# Mutating a minibinder against a Tepidicella Hpt domain-containing protein

Target, an Hpt domain-containing protein from Tepidicella: MTGCLPEGLSAPEREAVSRYFEGDAQLFIAFRASCLTQFRQDFSAAEHALATADRAALRRIVHSLKSVCLTLGQADLSAQARRLEAEVPMAAWADVEAGWRRLQQGMRAAWAIPD

Starting minibinder: DYFMAYIRNLFEAIKEVTKGGSESKARKIKRIIRILIAMFFDDRDDDSDDRFREHLIFYRRRAIKAKRRRRHR

Computed backbone of the complex, before any changes:
Amino acid sequence: MTGCLPEGLSAPEREAVSRYFEGDAQLFIAFRASCLTQFRQDFSAAEHALATADRAALRRIVHSLKSVCLTLGQADLSAQARRLEAEVPMAAWADVEAGWRRLQQGMRAAWAIPD
Amino acid sequence: DYFMAYIRNLFEAIKEVTKGGSESKARKIKRIIRILIAMFFDDRDDDSDDRFREHLIFYRRRAIKAKRRRRHR
């Protein structure tokens, strides 16, 4: 409930505002909105990287998402991305794809991103 | 370059929240650099130092240029 309204930022989001945005909640909200738009493009790029077995591209996407998830107050998703990033260069491709699907689903749930 | 998209998003967010304010371009750039440092040098973030260092150098050069232009007015 509280994660959907600007004045109702969640406790993790308020922590992120303090830690990363100098207490500027309006800046956080503006940045979050831009990130939500960018996530759709990153999801599309990740699907392409999976379809073409492009480990380097997928790793770059996941690396970026690790940082962005943390700054938006999703420490668990950031840790998930960190583990996936470490696996992408060498792990069996099925495990890489499963890890991506888990991360993607977690992000969709956290920010209500439609399929 | 996926980092650059999010950095651009931060630039645009700062421009939006400071629209019509008195904050100078140099102060906006300094704030951007501080936020980027917090984002990418958090103990929980990993070892992106080389890429971050290059971005930091780039933005510091822009801040120096902006400061020089204002002083010569």

All structures and outcomes described here were computed, and none was checked by experiment.

## Helix 1, helix 2 and the adjoining loop

Variant 1 introduced Y6E and R31Q into the starting design, the initial reference. Y6, on helix 1, had nestled against target C35, Q38, F39 and V68 and hydrogen-bonded to target D42. R31, on helix 2, had formed a salt bridge with target D24. The variant underperformed badly in silico, and no reliable binding pose emerged. A glutamate facing target D42 might be repelled, though the two mutations were not separated.

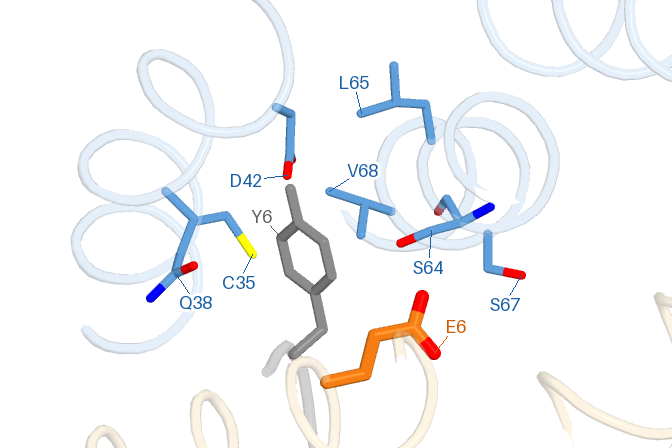
Y6E, with the old side chain in gray, the new one in orange, and target residues including C35, Q38 and D42 in blue. These views use one predicted model apiece and draw its polar contacts as dashes; the text goes by what most predictions agree on, which may be fewer bonds.

Variant 2 combined F3I, Y6N, V17E and D42R. Besides the Y6 contacts, this involved those of F3 with target H63 and S64, V17 with target Q26 and L27, and the binder's loop residue D42 with target R19 and Y20. The set was predicted to impair binding severely. The binder could not be placed with confidence; loss of the tyrosine ring and a positive charge facing target R19 were both plausible causes.

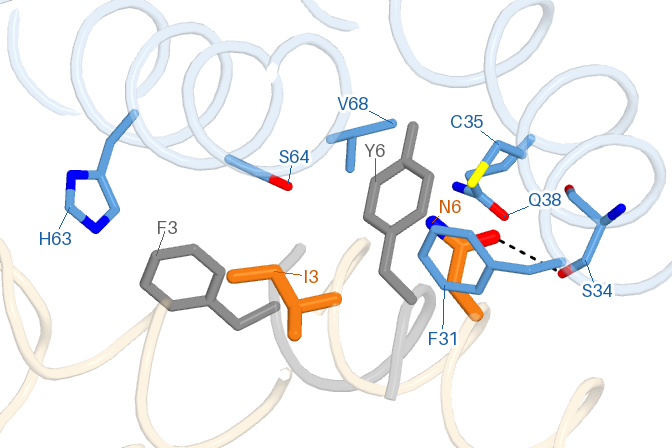
Y6N and F3I, with target C35, Q38, H63 and S64.

Variant 3 carried M39N and D42E. M39 had touched target F21, F31 and T71, while binder D42 had paired with target R19. This design underperformed the reference in silico, and its pose was uncertain. Asparagine may have been too short and polar for that aromatic patch, or the longer glutamate may have fitted poorly.

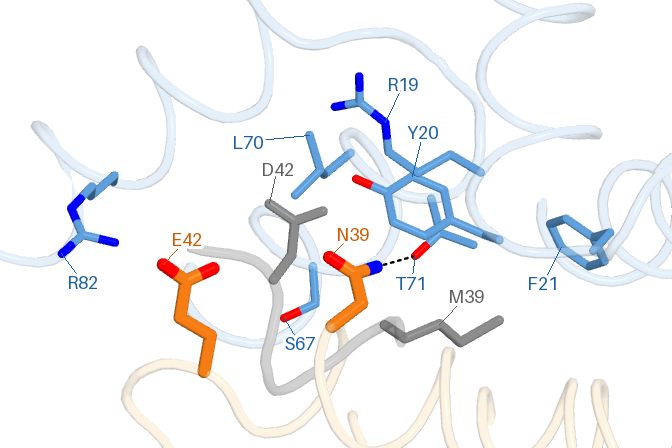
Binder M39N and D42E, with target R19, Y20, F21 and T71.

Variant 4 made Y6H, D42Y, R44Y and D45Q. Y6 had occupied the site around target C35, and binder D42 had held target R19 and Y20; loop residues R44 and D45 had no lasting partners. The mutations were predicted to impair binding. With no dependable pose to inspect, the smaller ring at position 6 and removal of the salt-bridging aspartate remained only candidate explanations.

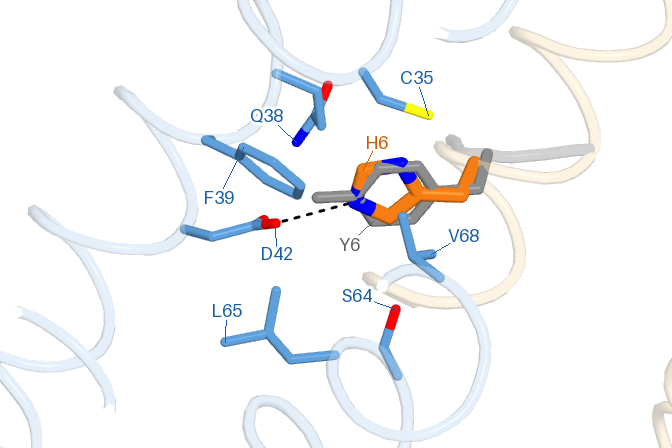
Y6H, with target C35, Q38, F39 and D42.

## The middle of helix 1 and the face of helix 2

Variant 5 paired A5N with N9L. A5 had rested against target Q38, and N9 against target F31 and S34. The pair outperformed the starting design in silico and became the reference. N5 only grazed target Q38, whereas L9 reached it while keeping target F31 and S34. Leucine probably offered better nonpolar packing beside the phenylalanine, although neither mutation was tested alone.

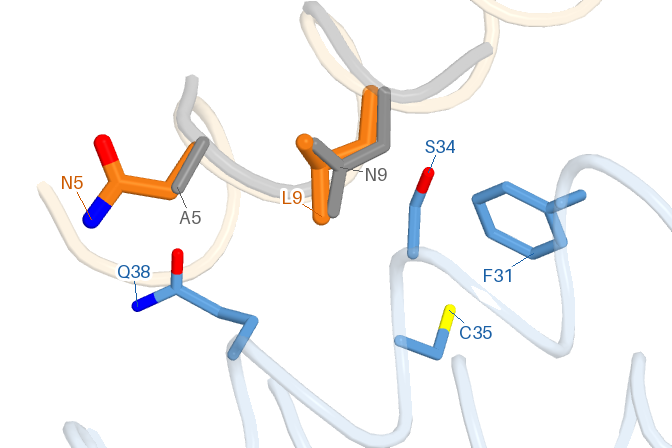
N9L and A5N, with target F31, S34, C35 and Q38.

Variant 6 added F3I, L9R, R34K and A38G. In the reference, F3 had touched target S64 and S67, and L9 target F31, S34 and Q38. R34 had paired with target E22, and A38 had met target Y20. The combination was predicted to improve binding, and all four mutations were carried forward.

I3 now contacted target H63 and S64, while R9 lay along target S34, T37 and Q38, hydrogen-bonding to the last. K34 and G38 had no steady partners. The binder shifted, bringing K28 against target E22 and I32 against target F21 and E22, and giving up the salt bridges to target D24 and R19. Arginine's long stem and polar tip seemed suited to its polar neighbours, but the gain could equally have come from the resettled helix 2.

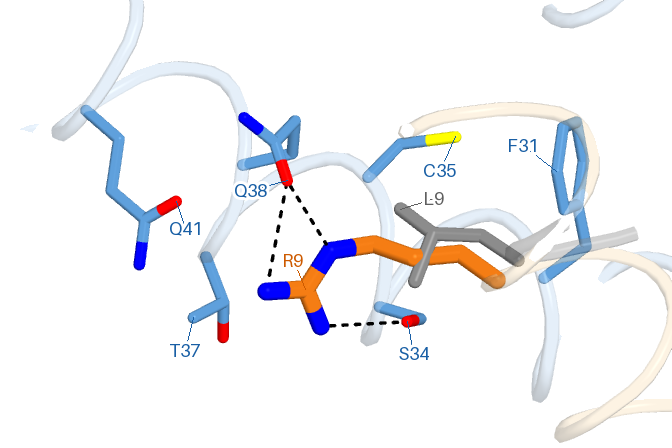
L9R, with target S34, T37, Q38 and Q41.

## The site around target C35 and D42

Variant 7 comprised N5L, Y6A, K28Y and R44K. N5 had touched target Q38, K28 had touched target E22, and R44 had no stable contact. Y6 had kept its earlier partners and also reached target S64. In silico, the variant underperformed by a wide margin and lacked a trustworthy pose. Alanine would leave most of the tyrosine's space empty, which may have contributed.

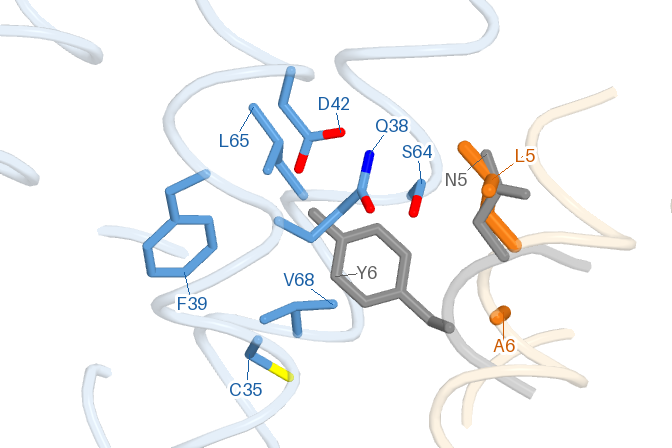
Y6A and N5L, with target C35, Q38, F39 and D42.

Variant 8 contained Y6F and V17I, removing the hydroxyl that had bonded to target D42 and enlarging the residue beside target Q26 and L27. These mutations were predicted to impair binding sharply. In a shifted pose, F6 lay against target F31, S34 and C35, and I17 reached only target Q26. Y2 lost target A45, and I3 lost target H63 and S64. This suggested that the hydroxyl held helix 1 in register, though V17I could have shared responsibility.

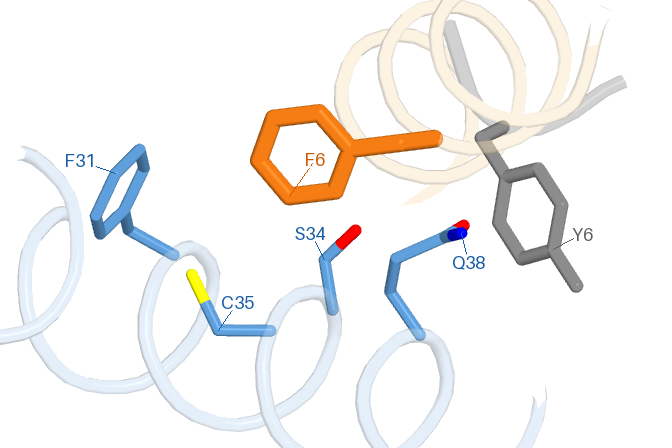
Y6F, with the old binder laid onto the new pose, beside target F31, S34, C35 and Q38.

## The end of helix 2

Variant 9 brought together M4A and M39Q. M4 had made no consistent target contact; M39 had leaned on target Y20, L70 and T71, with a backbone hydrogen bond to target S67. Predicted binding was essentially unchanged, and the reference was kept. A4 stayed free and Q39 retained target Y20 and T71, while binder F40 lost target S67. Glutamine, close to methionine in length, may have covered enough of the same surface.

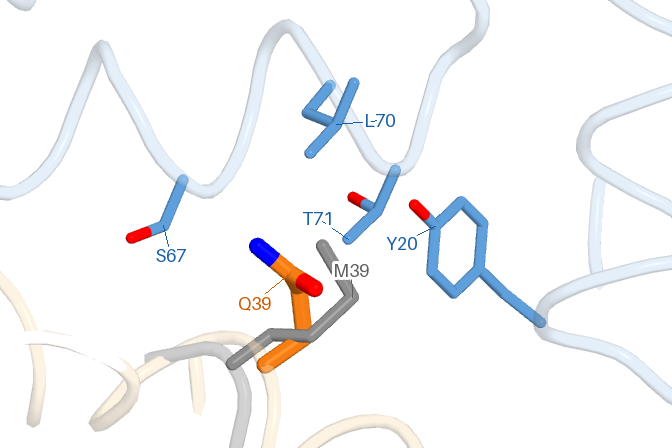
M39Q, with target Y20, S67, L70 and T71.

## Along helix 1 and the neighbouring turns of helix 2

Variant 10 carried Y2F and I35A. Y2 had lain against target A45, R60 and I61, and I35 against target Y20. The variant underperformed in silico. F2 kept the tyrosine's partners, but A35 no longer reached the target. Lost packing against target Y20 was the more visible explanation, without excluding a role for the Y2 hydroxyl.

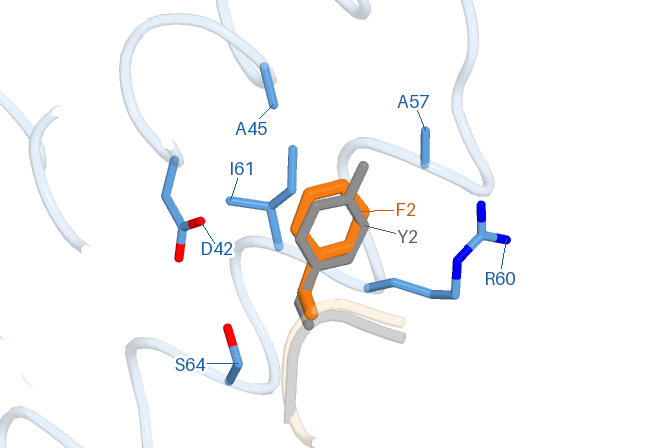
Y2F, with target A45, R60 and I61.

Variant 11 introduced I3N, A13L, K25R and R44K. I3 had touched target H63 and S64, A13 had sat against target A30 and F31, and K25 had paired with target D24; R44 had been free. Together they were predicted to impair binding greatly. N3 kept only target S64, L13 and R25 retained their partners, and K44 found none. Binder I14 and V17 both lost target L27. The bulkier leucine may have wedged helix 1 away, with reduced packing at position 3 adding to the cost.

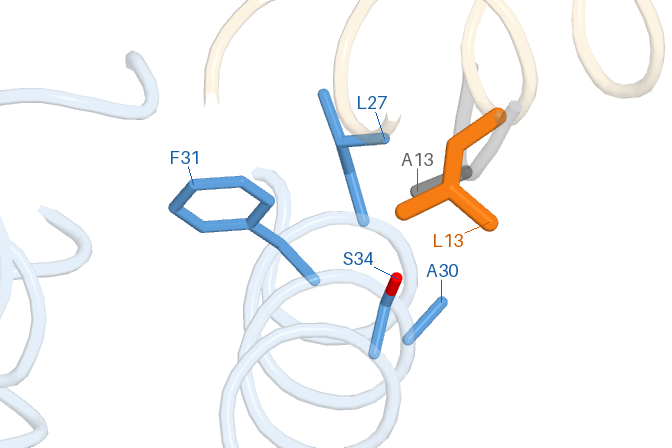
A13L, with target L27, A30, F31 and S34.

Variant 12 made Y2Q and K28M, replacing the ring against target A45, R60 and I61 and the lysine beside target E22. It underperformed the reference heavily in silico. Q2 held only target I61, and M28 had no steady contact. I3 lost target S64, while helix 2 traded some contacts for others, including a salt bridge from R31 to target D24. Without the broad aromatic ring, the start of helix 1 was probably less well supported.

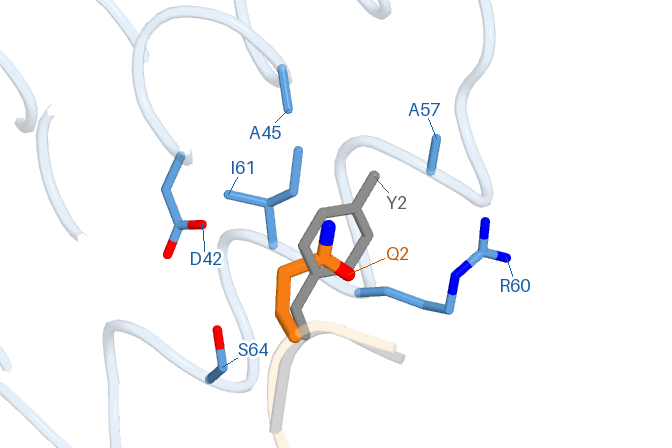
Y2Q, with target A45, R60, I61 and S64.

Variant 13 combined I3V and I29M. I3 had contacted target H63 and S64, whereas I29 had merely brushed target D24 and L27. The pair was predicted to impair binding. V3 kept only target S64, and M29 had no lasting partner. The pose moved, separating K28 from target E22 and I32 from target F21, though R9 gained target F31 and R31 paired with target D24. These mixed changes did not clearly explain the result.

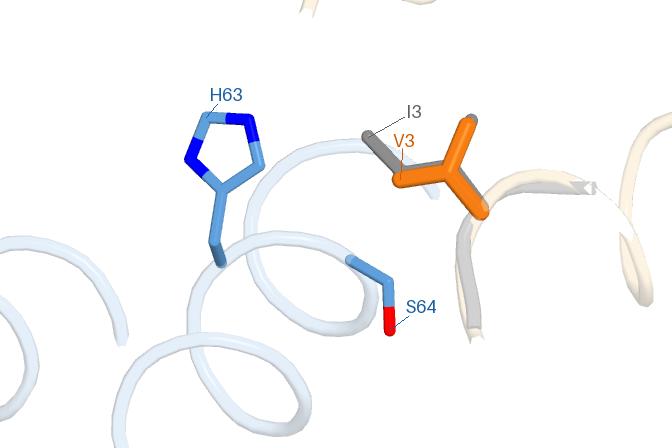
I3V, with target H63 and S64.

Variant 14 repeated I3V alongside Y6M, K25E and I32F. I3 and Y6 had flanked target S64, K25 had formed a salt bridge with target D24, and I32 had touched target F21, E22 and L27. The design underperformed drastically in silico, with no well-defined pose. Methionine lacked the tyrosine's ring and hydroxyl, and E25 would face a like charge; either could have mattered.

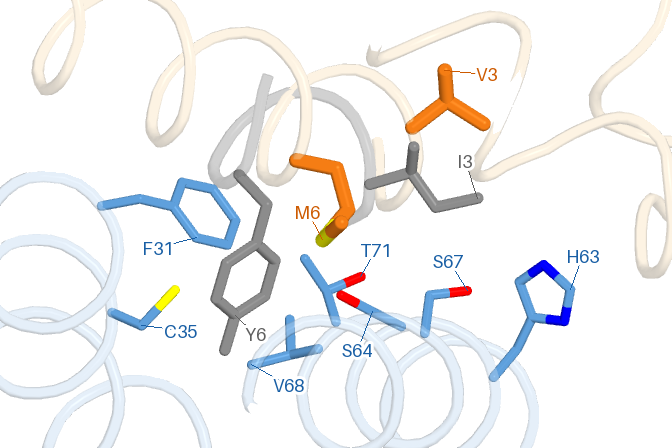
Y6M and I3V, with target C35, H63, S64 and V68.

Variant 15 paired Y2H with L10F. Y2 had covered target A45, R60 and I61, and L10 had met target F31. The mutations were predicted to impair binding substantially. H2 hydrogen-bonded to target D42 but kept only I61 of its former target partners. F10 spread across target L27, A30 and F31, and R9 gained hydrogen bonds, while Y6 lost target S64 and A13 lost target A30. The new polar contacts apparently did not make up for disturbed packing along helix 1.

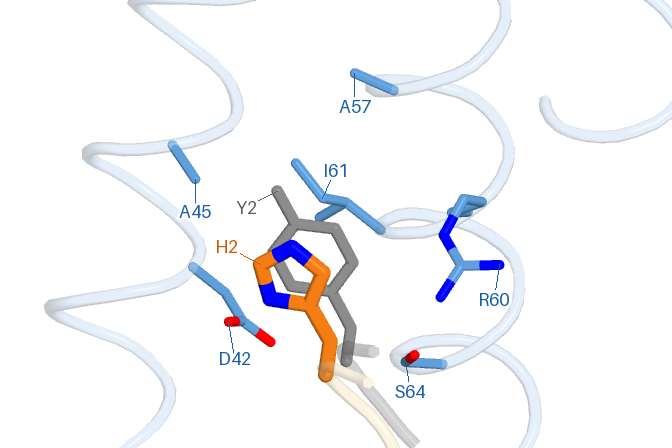
Y2H, with target D42, A45, R60 and I61.

## Both ends of helix 2

Variant 16 joined K28M with F40W. K28 had touched target E22, and F40 target S67. This variant outperformed the reference in silico and replaced it. W40 kept target S67, reached target F31 and hydrogen-bonded to target T71. M28 lay against target E22 and D24, L36 gained target Y20, and I3 lost target H63. Tryptophan's larger ring and NH donor plausibly suited a site offering both an aromatic neighbour and a hydroxyl, although its effect was not isolated from that of K28M.

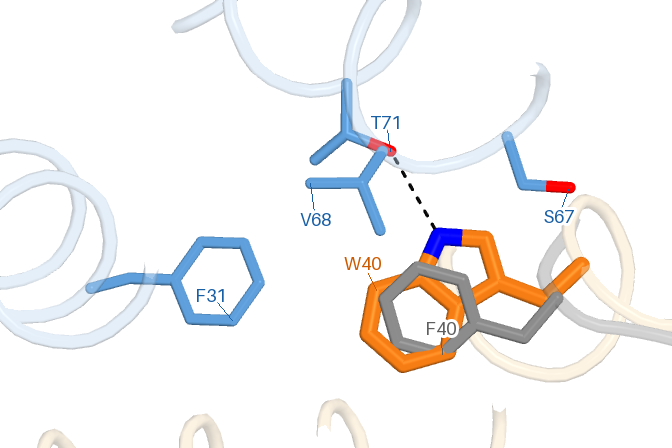
F40W, with target F31, S67, V68 and T71.

## The central faces of both helices

Variant 17 applied Y6H, R9I, A13G and L36E to the new reference. Y6 and R9 had hydrogen-bonded to target D42 and Q38, respectively. A13 had touched target A30 and F31, and L36 target Y20 and F21. The set was predicted to impair binding severely, and no convincing pose was found. Possible causes included losing the tyrosine, loosening the helix with glycine and placing a charge against aromatic rings.

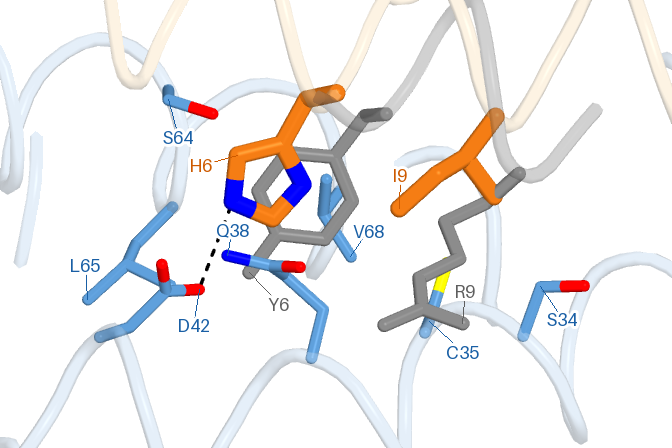
Y6H and R9I, with target S34, C35, Q38 and D42.

## The whole interface

Variant 16 was the best design overall and far outperformed the start in silico. It differed from the starting sequence by F3I, A5N, N9R, K28M, R34K, A38G and F40W.

Final minibinder: DYIMNYIRRLFEAIKEVTKGGSESKARMIKRIIKILIGMWFDDRDDDSDDRFREHLIFYRRRAIKAKRRRRHR

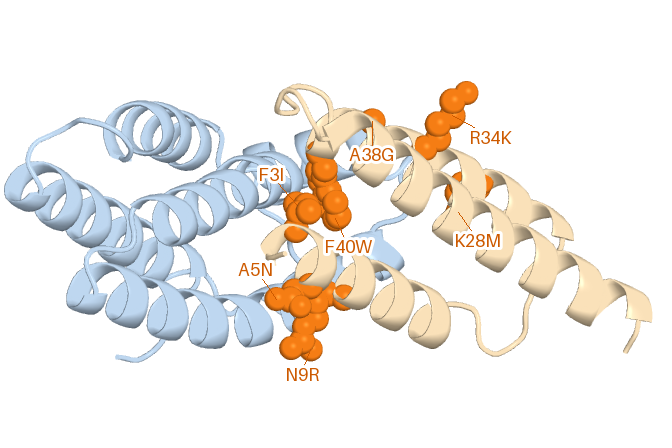
The final complex, with the target in pale blue, the binder in pale orange and the side chains that differ from the start as orange spheres.

On helix 1, the predictions most consistently favored tyrosine at position 6, with its ring among target C35, Q38, F39 and V68 and its hydroxyl bonded to target D42. Every variant replacing it underperformed, though each carried other mutations too. They also favored tyrosine at position 2 against target A45, R60 and I61, isoleucine at 3 beside target S64, and arginine at 9 bonded to target Q38. Binder L10, A13, I14 and V17 supplied a nonpolar face for target L27, A30 and F31, where added bulk appeared only in variants that underperformed.

On helix 2, the predictions favored aliphatic side chains at positions 32, 35 and 36 over target Y20 and F21, and tryptophan at 40 between target F31 and T71, introduced together with methionine at 28. Position 39 appeared to accept methionine or glutamine. Peripheral salt bridges seemed exchangeable, ending with binder R31 paired to target E22 and binder D43 to target K66. The changes to avoid, as far as these combined mutations showed, were replacing Y2 or Y6, trimming I3 or I35, crowding positions 10 and 13, and putting charges into the nonpolar faces.